Fitting an antibody to an acyl carrier protein

The binder covers a patch of an acyl carrier protein from Rhodoferax sp. that takes in the helix near the N-terminus, the end of a later helix with the loop that follows it, and a stretch near the C-terminus. This surface mixes charged and nonpolar side chains with exposed backbone.

Target sequence: MSTDRETLATAVMTLLRAIAPELEPDTLDFARPLRSQVDLDSMDWLNFLVSVSERFGVAIPEADYARLVTFNDVLDYLLPSAVGNSG

Starting antibody Fv: VH: EVQLVESGGGLIQPGGSLRLSCAASGLTISKNIMHWVRQAPGKGLEWVSVLKLGGKTYYADSVKGRFTISRNNSKNTLYLQMNSLRAEDTAIYYCARHLLLAFISWGQGTLVTVSS VL: DIQMTQSPSSVSASVGDRVTITCRASQGISNDLAWYQQKPGKAPQLLIYAASSLQSGVPPRFSGSGSGTDFTLTITSLQPEDFASYYCQQVGMNYPWTFGGGTKVEIK

Folding the sequences together gives this model.
Amino acid sequence: MSTDRETLATAVMTLLRAIAPELEPDTLDFARPLRSQVDLDSMDWLNFLVSVSERFGVAIPEADYARLVTFNDVLDYLLPSAVGNSG
Amino acid sequence: EVQLVESGGGLIQPGGSLRLSCAASGLTISKNIMHWVRQAPGKGLEWVSVLKLGGKTYYADSVKGRFTISRNNSKNTLYLQMNSLRAEDTAIYYCARHLLLAFISWGQGTLVTVSS
Amino acid sequence: DIQMTQSPSSVSASVGDRVTITCRASQGISNDLAWYQQKPGKAPQLLIYAASSLQSGVPPRFSGSGSGTDFTLTITSLQPEDFASYYCQQVGMNYPWTFGGGTKVEIK
Repeated sequence: MSTDRETLATAVMTLLRAIAPELEPDTLDFARPLRSQVDLDSMDWLNFLVSVSERFGVAIPEADYARLVTFNDVLDYLLPSAVGNSG
Repeated sequence: EVQLVESGGGLIQPGGSLRLSCAASGLTISKNIMHWVRQAPGKGLEWVSVLKLGGKTYYADSVKGRFTISRNNSKNTLYLQMNSLRAEDTAIYYCARHLLLAFISWGQGTLVTVSS
Repeated sequence: DIQMTQSPSSVSASVGDRVTITCRASQGISNDLAWYQQKPGKAPQLLIYAASSLQSGVPPRFSGSGSGTDFTLTITSLQPEDFASYYCQQVGMNYPWTFGGGTKVEIK
């Protein structure tokens, strides 16, 4: 994970923990569905995505919510060039 | 290319009103968090106001109750309505685009001079 | 409100010099700090975001470091185009998003 991605991940984790304060950050698998790892109902999920959008100034239309499943999906949405590269 | 162009500055007497405009191209105002930042002549930068994506607004204490940030989506333009102007409001006013916790795009600024 | 104490207020330097500018936040702000360069008569331009991440197109002679309350901008080999004013800004969870007082880098 790049430095920019790590910094962004920390900031996004802060927003997630505001919704789910029981979450242990080190236990979260960034590649697995968030709602399988954290007990979030549909309203909690919506509130999380709204908080991400308002913190970082990135519009997230409701049409995109279904595609944001993992923690990595959220990071990739925020980073315009965040396609993983081997190199 | 993102461009932000401020206008509406000028010379005004204390107690007067002005409305600043920030016309945007290369971005959609309603899909971005937009700010106003000012700089008094020979001084540093001072944050003034923000318009959030959901429409919430926040203001510096020095301007709260006198200034109003707003936008017109069909004109793709951000505004700052400034009422009850004081000499201390004399500054260059910039609009700025907030992305990923930084002001990534700035306009050129418009000068407001409040003087008797 | 979070106060940002930036120092020095000015520095006289020569081309090729190393310049160091510091900002101290009145409370912890994690990495929520940006640095801007402003040339005379121009708008500020983003140099560094998230305390240490270089904005696209910024020369690698600029670097940012620090976290929490103490932050540093370093120019490792000053160039003629670097004579400008520099500002830090905290971008924490709450408004206002306050700036440091600025540092003017002048030719010696």

All structures and outcomes here come from a structural model, so they are plausible predictions that no experiment has checked. Binder residues carry the prefix VH or VL, and unprefixed residues belong to the target. Numbering is sequential along each chain and follows no antibody scheme. Each step modifies the current lead, the best design so far, which at first is the starting Fv.

Problem 1. What does the replacement VH L101N do in CDR-H3?

Solution. The calculation strongly disfavors it, and it is dropped. The leucine packs against R55 and F56, whereas the asparagine variant has no reliable bound position. A polar amide is probably a poor partner for an aromatic ring and the hydrocarbon stem of an arginine.

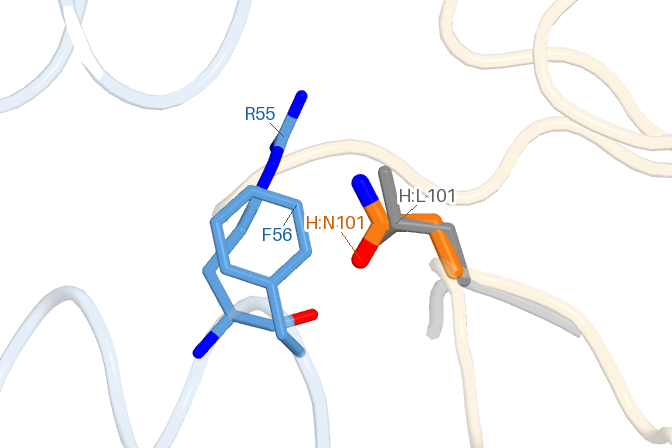
VH L101N beside R55 and F56, with the old side chain gray, the new one orange and target residues blue. Dashes in these pictures mark polar contacts in a single prediction; the text goes by what most predictions agree on, which may be fewer bonds.

Problem 2. What happens when VH L101N is paired with VL S53P in CDR-L2?

Solution. The modelled interaction gets much weaker, and the lead stands. VL S53 hydrogen bonds to D4 through a hydroxyl that proline lacks. The variant cannot be placed with confidence, but VH L101N does that alone, so the proline's own effect is unknown.

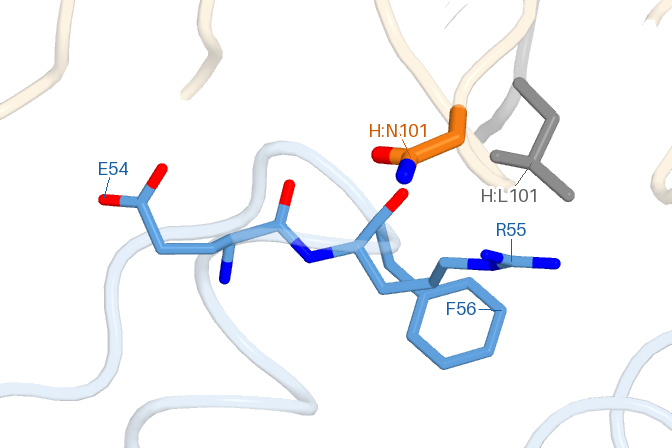
VH L101N with target E54, R55 and F56.

Problem 3. How does VH K52R fare in CDR-H2?

Solution. This replacement is predicted to be very harmful and is discarded. The lysine lies against E54 and hydrogen bonds to its backbone. Arginine keeps the positive charge, yet no dependable complex emerges, suggesting that its broad, flat tip fits poorly here.

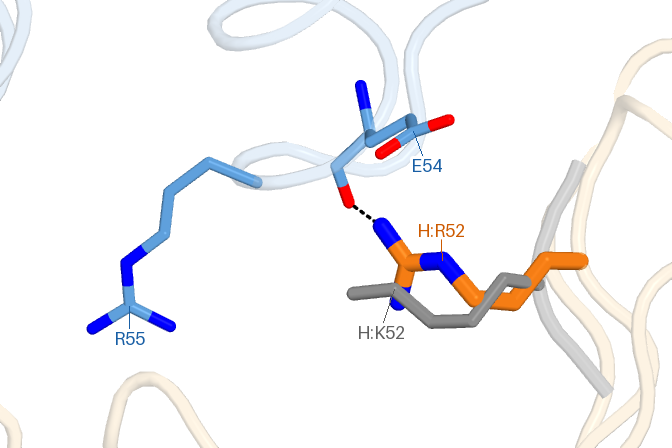
VH K52R with target E54 and R55.

Problem 4. What follows from VH L53T with VH G54S, also in CDR-H2?

Solution. The pair is heavily disfavored by the calculation, leaving the lead unchanged. VH L53 packs on target S53 and E54, and both original residues hydrogen bond to E54 through their backbones. The variant's placement is uncertain. Lost nonpolar surface or lost glycine flexibility could be responsible.

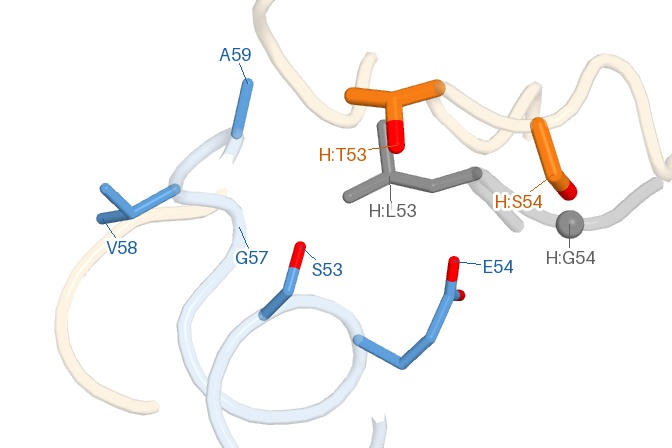
VH L53T and VH G54S with target S53, E54, G57, V58 and A59.

Problem 5. What about VH L53F with VH G54M?

Solution. The modelled interaction gets stronger, and this design becomes the current lead. Both backbone hydrogen bonds to E54 disappear, but phenylalanine keeps the packing on target S53 and E54 and extends it across G57, V58 and A59. Methionine only grazes E54. The ring's wider coverage is a plausible explanation, although neither replacement is tested alone.

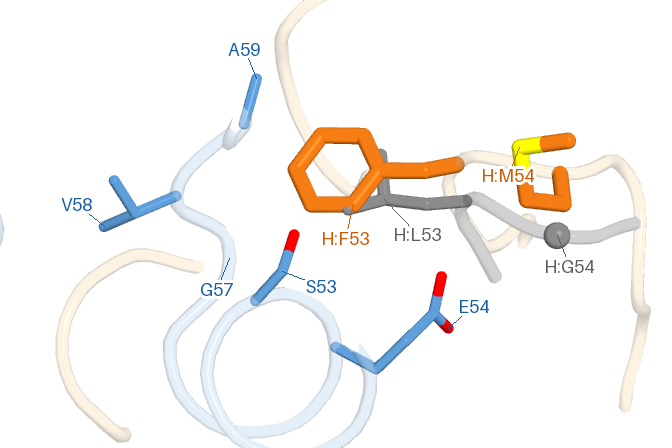
VH L53F and VH G54M with target S53, E54, G57, V58 and A59.

Problem 6. What is the effect of VH L100K in CDR-H3?

Solution. It is predicted to be harmful and is not kept. Lysine preserves the backbone-to-backbone hydrogen bond with F56 but gives up leucine's packing on F56 and A82. VH K52 also loses its hydrogen bond to E54. These nonpolar neighbors seem to suit a leucine better than a charged chain.

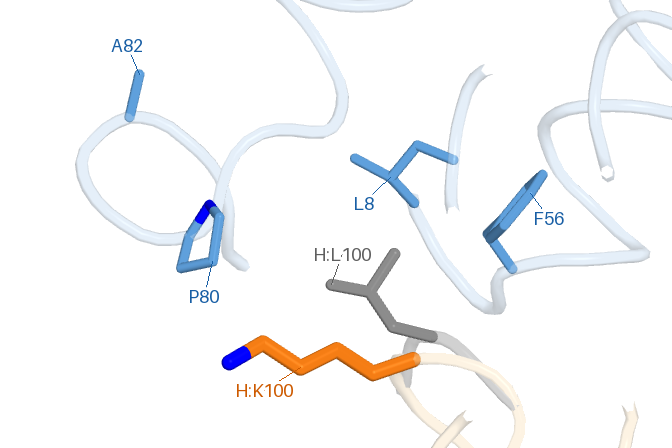
VH L100K with target L8, F56, P80 and A82.

Problem 7. How does VH K52L combine with VL V91I in CDR-L3?

Solution. The calculation strongly disfavors the combination, so the lead remains. Leucine cannot make lysine's hydrogen bond to E54, while isoleucine adds bulk where the VL V91 backbone bonds to R55. With no trustworthy model of the complex, the two effects cannot be separated.

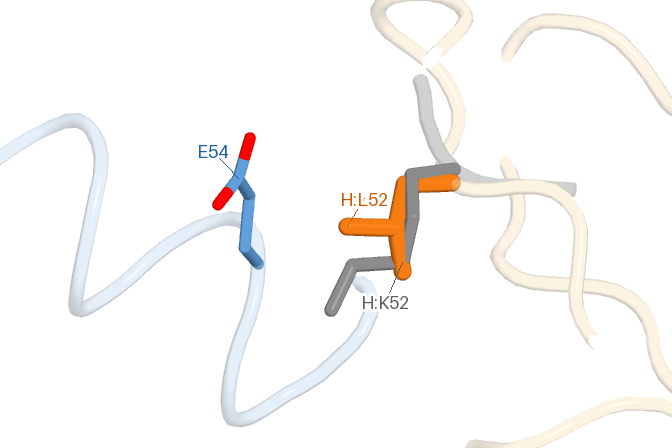
VH K52L with target E54.

Problem 8. Does VH G26Y in CDR-H1 change anything?

Solution. It is predicted to be harmless but no real help, and the lead keeps glycine. Neither residue makes lasting contact with the target, so the added ring apparently has nothing to engage.

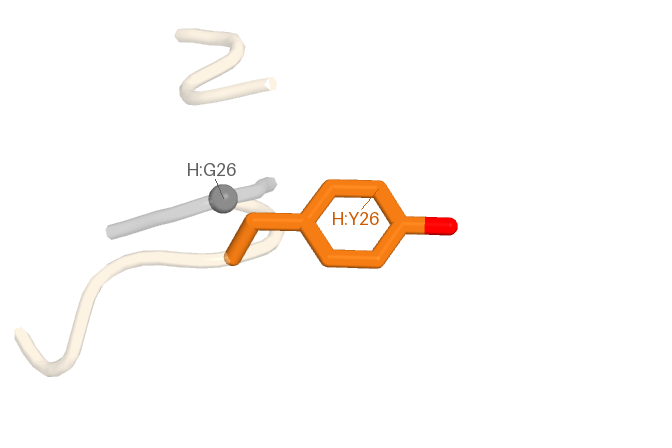
VH G26Y, with no target residue close enough to draw.

Problem 9. What does the framework replacement VL Y49W do?

Solution. The calculation favors it, and it joins the current lead. Tyrosine's hydrogen bond to D4 gives way to tryptophan packing on D4, T7 and L8. VL S53 gains a hydrogen bond to T7, while VH K52 loses its bond to the E54 backbone. Broad contact with the first helix appears to outweigh the polar contacts lost.

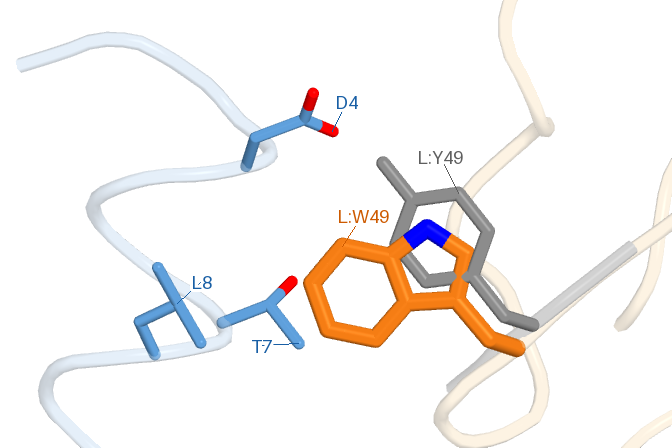
VL Y49W with target D4, T7 and L8.

Problem 10. How does VH K52F fare?

Solution. The modelled interaction becomes far weaker, and lysine stays. The phenylalanine variant finds no convincing placement. In this lead the lysine only packs on E54, so a lost hydrogen bond cannot be the explanation. Taken with the arginine and leucine variants, this suggests a need for a slender, flexible side chain, perhaps also a positive one.

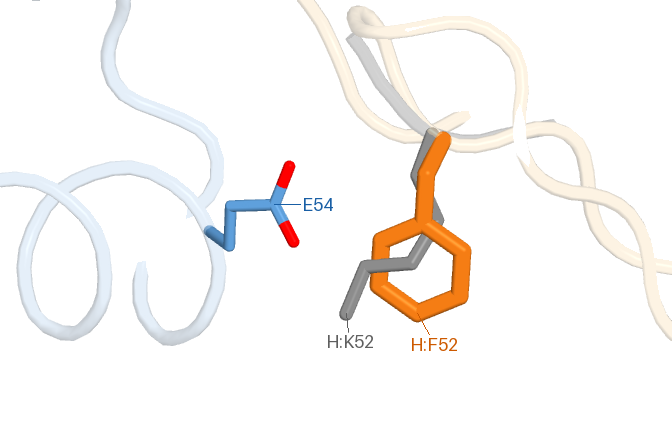
VH K52F with target E54, the variant overlaid on the earlier design's pose.

Problem 11. What comes of VH L100V with VH L101R?

Solution. Together they are predicted to be very harmful, and both are dropped. The two leucines pack on F56, with VH L100 also reaching A82 and VH L101 reaching R55. The variant has no reliable bound position. Valine shortens one side chain and arginine would bring positive charge near R55, and either might contribute.

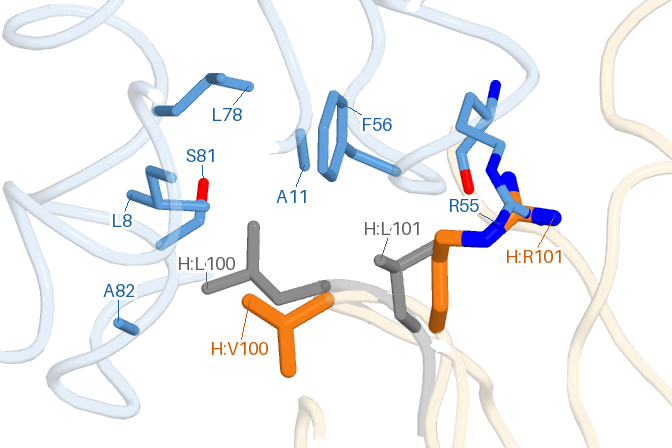
VH L100V and VH L101R, overlaid on the earlier design's pose, with target A11, R55, F56 and A82.

Problem 12. What does VH L101A do?

Solution. It is disfavored by the calculation, and leucine is retained. Alanine scarcely reaches R55 and F56. VL G92 and VL M93 lose their contacts with R55, and VL W49 comes off T7. New hydrogen bonds from VL N31 to the T7 backbone and from VL S53 to D4 do not make up the difference. Leucine's size evidently matters along with its nonpolar character.

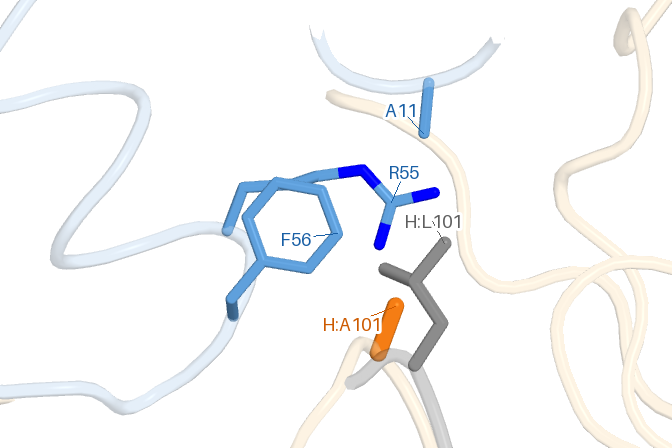
VH L101A with target A11, R55 and F56.

Problem 13. What happens with VH I33L in CDR-H1 and VH L99F in CDR-H3?

Solution. The pair is predicted to be helpful, and both enter the current lead. VH L33 packs on E54 and G57 just as isoleucine does. VH F99 reaches V58 and A82 in addition to S81, the leucine's partner, and VH K52 regains its bond to the E54 backbone. The ring's added reach may help, but the gain belongs to the pair.

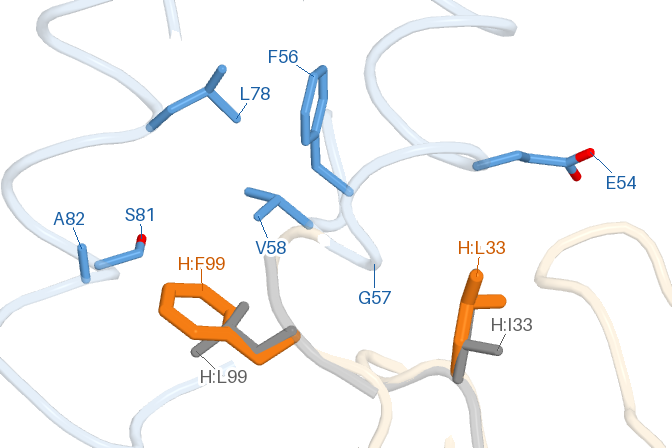
VH L99F and VH I33L with target E54, G57, V58, S81 and A82.

Problem 14. What is the effect of VH F99I?

Solution. The modelled interaction weakens sharply, so phenylalanine stays. Isoleucine holds on to S81 but loses V58 and A82, much like the original leucine. Being nonpolar seems insufficient here, and the ring probably spans a gap that the smaller side chains cannot.

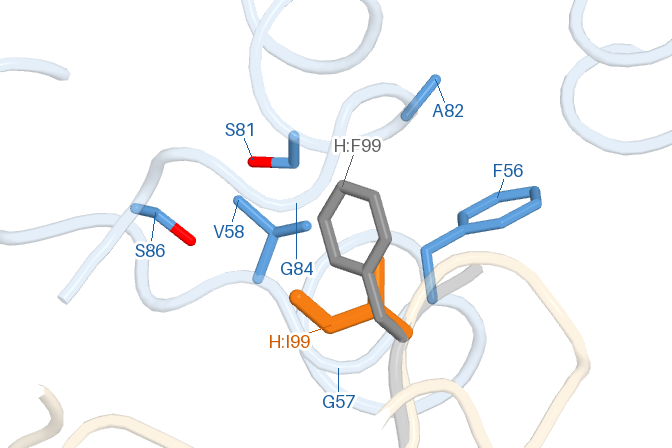
VH F99I with target V58, S81 and A82.

Problem 15. How does VH L101R fare alongside VL A50F in CDR-L2?

Solution. The calculation strongly disfavors this design, and the lead is unchanged. Arginine again displaces the leucine from R55 and F56, while a bulky ring replaces an alanine that just brushes T7. No credible complex results. This fits the other losses at VH position 101, though crowding by the ring is also possible.

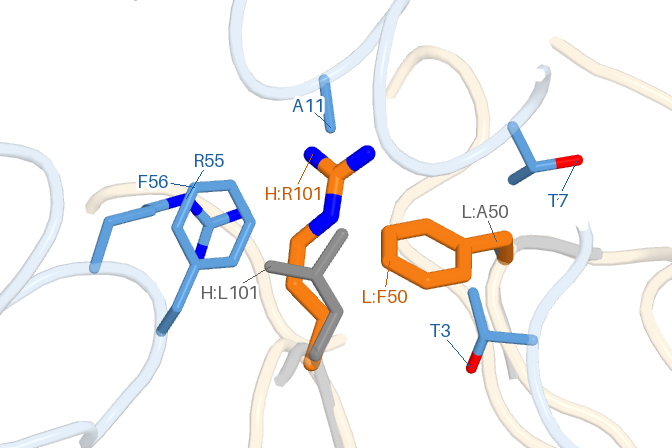
VH L101R and VL A50F with target T7, R55 and F56.

Problem 16. What follows from VH K31L in CDR-H1 with VL W49D?

Solution. The modelled interaction gets weaker, and neither is kept. VH L31 packs on A59, which lysine only skims. Aspartate abandons tryptophan's contacts with D4, T7 and L8, instead touching S2 and T3 and hydrogen bonding to T3. VH F99 also loses S81 and A82, and VH L100 loses L8. A small acid near D4 may be a poor substitute for the ring, but its effect is not isolated.

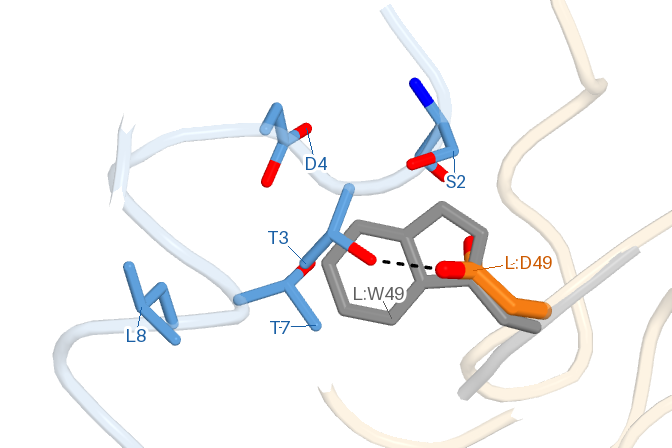
VL W49D with target S2, T3, D4, T7 and L8.

Problem 17. What does VL V91P do?

Solution. It is predicted to be harmful, and valine remains. The backbone hydrogen bond to R55 survives, so the contacts do not explain the result. Proline might strain CDR-L3.

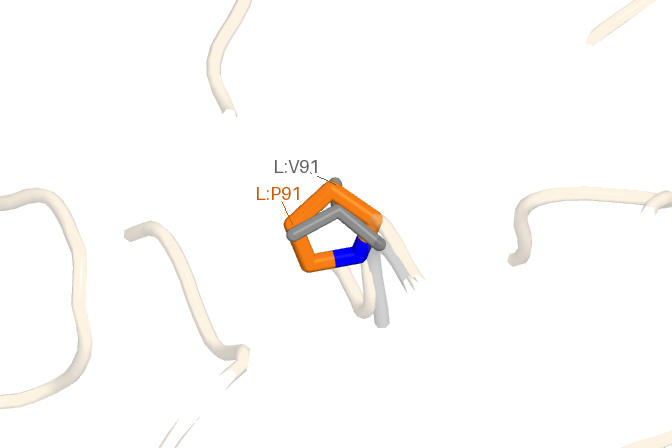
VL V91P, with no target residue near enough to show.

Problem 18. What is the effect of VH L27G in CDR-H1?

Solution. It is favored by the calculation and joins the current lead. Neither residue touches the target steadily, but the loop's other contacts change. VH K31 and VH L33 form backbone-to-backbone hydrogen bonds with A59 and G57 respectively, and VH N32 bonds to the G57 backbone. Meanwhile VH F53 loses E54, and VH F99 loses S81 and A82. Glycine may free CDR-H1 to settle along the target's loop.

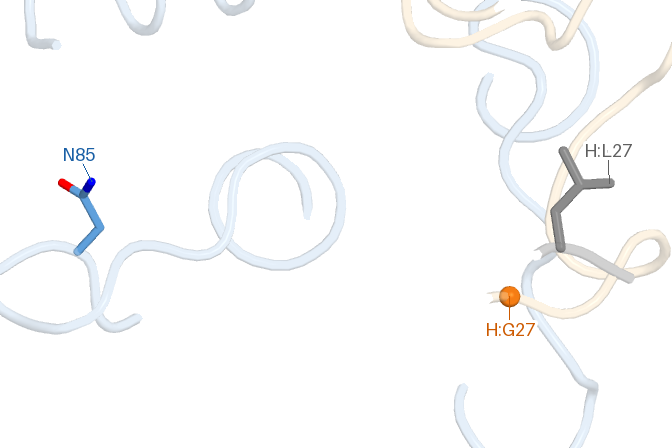
VH L27G with target N85.

This design is the best overall, with a confidently modelled interface and a predicted interaction far stronger than the starting one. It carries VH L27G, VH I33L, VH L53F, VH G54M, VH L99F and VL Y49W.

Final sequence: VH: EVQLVESGGGLIQPGGSLRLSCAASGGTISKNLMHWVRQAPGKGLEWVSVLKFMGKTYYADSVKGRFTISRNNSKNTLYLQMNSLRAEDTAIYYCARHFLLAFISWGQGTLVTVSS VL: DIQMTQSPSSVSASVGDRVTITCRASQGISNDLAWYQQKPGKAPQLLIWAASSLQSGVPPRFSGSGSGTDFTLTITSLQPEDFASYYCQQVGMNYPWTFGGGTKVEIK

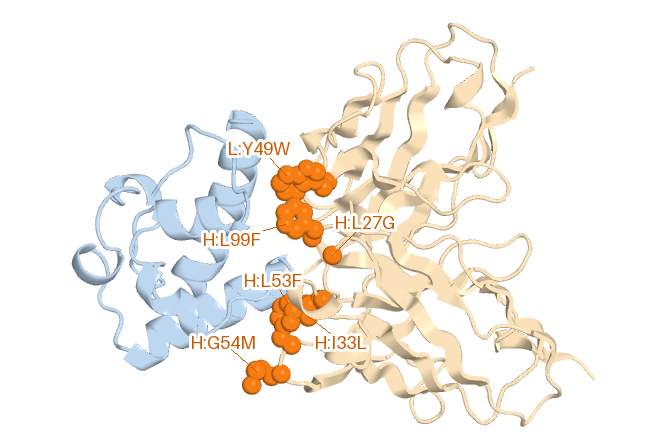
The whole final complex, with the target pale blue, the binder pale orange and side chains that differ from the start as orange spheres.

The predictions favor a binder centered on the stretch from E54 to A59. R55 takes a salt bridge from VL D32, hydrogen bonds from the backbones of VL V91 and VL G92, and packing from VL M93, while its backbone bonds to VH H98. Leucines are preferred at VH positions 100 and 101, against F56, and lysine at VH position 52, against E54.

Around that center, the favored designs carry aromatic rings: VH F53 over target S53 and the G57 to A59 loop, VH F99 against V58, and VL W49 on D4 and T7. The exposed backbone of G57 and A59 pairs with CDR-H1 when VH position 27 is glycine.

The predictions argue against polar, charged or much smaller residues in place of the two leucines, against the tested substitutes for VH K52, against isoleucine at VH position 99, and against proline at VL position 91.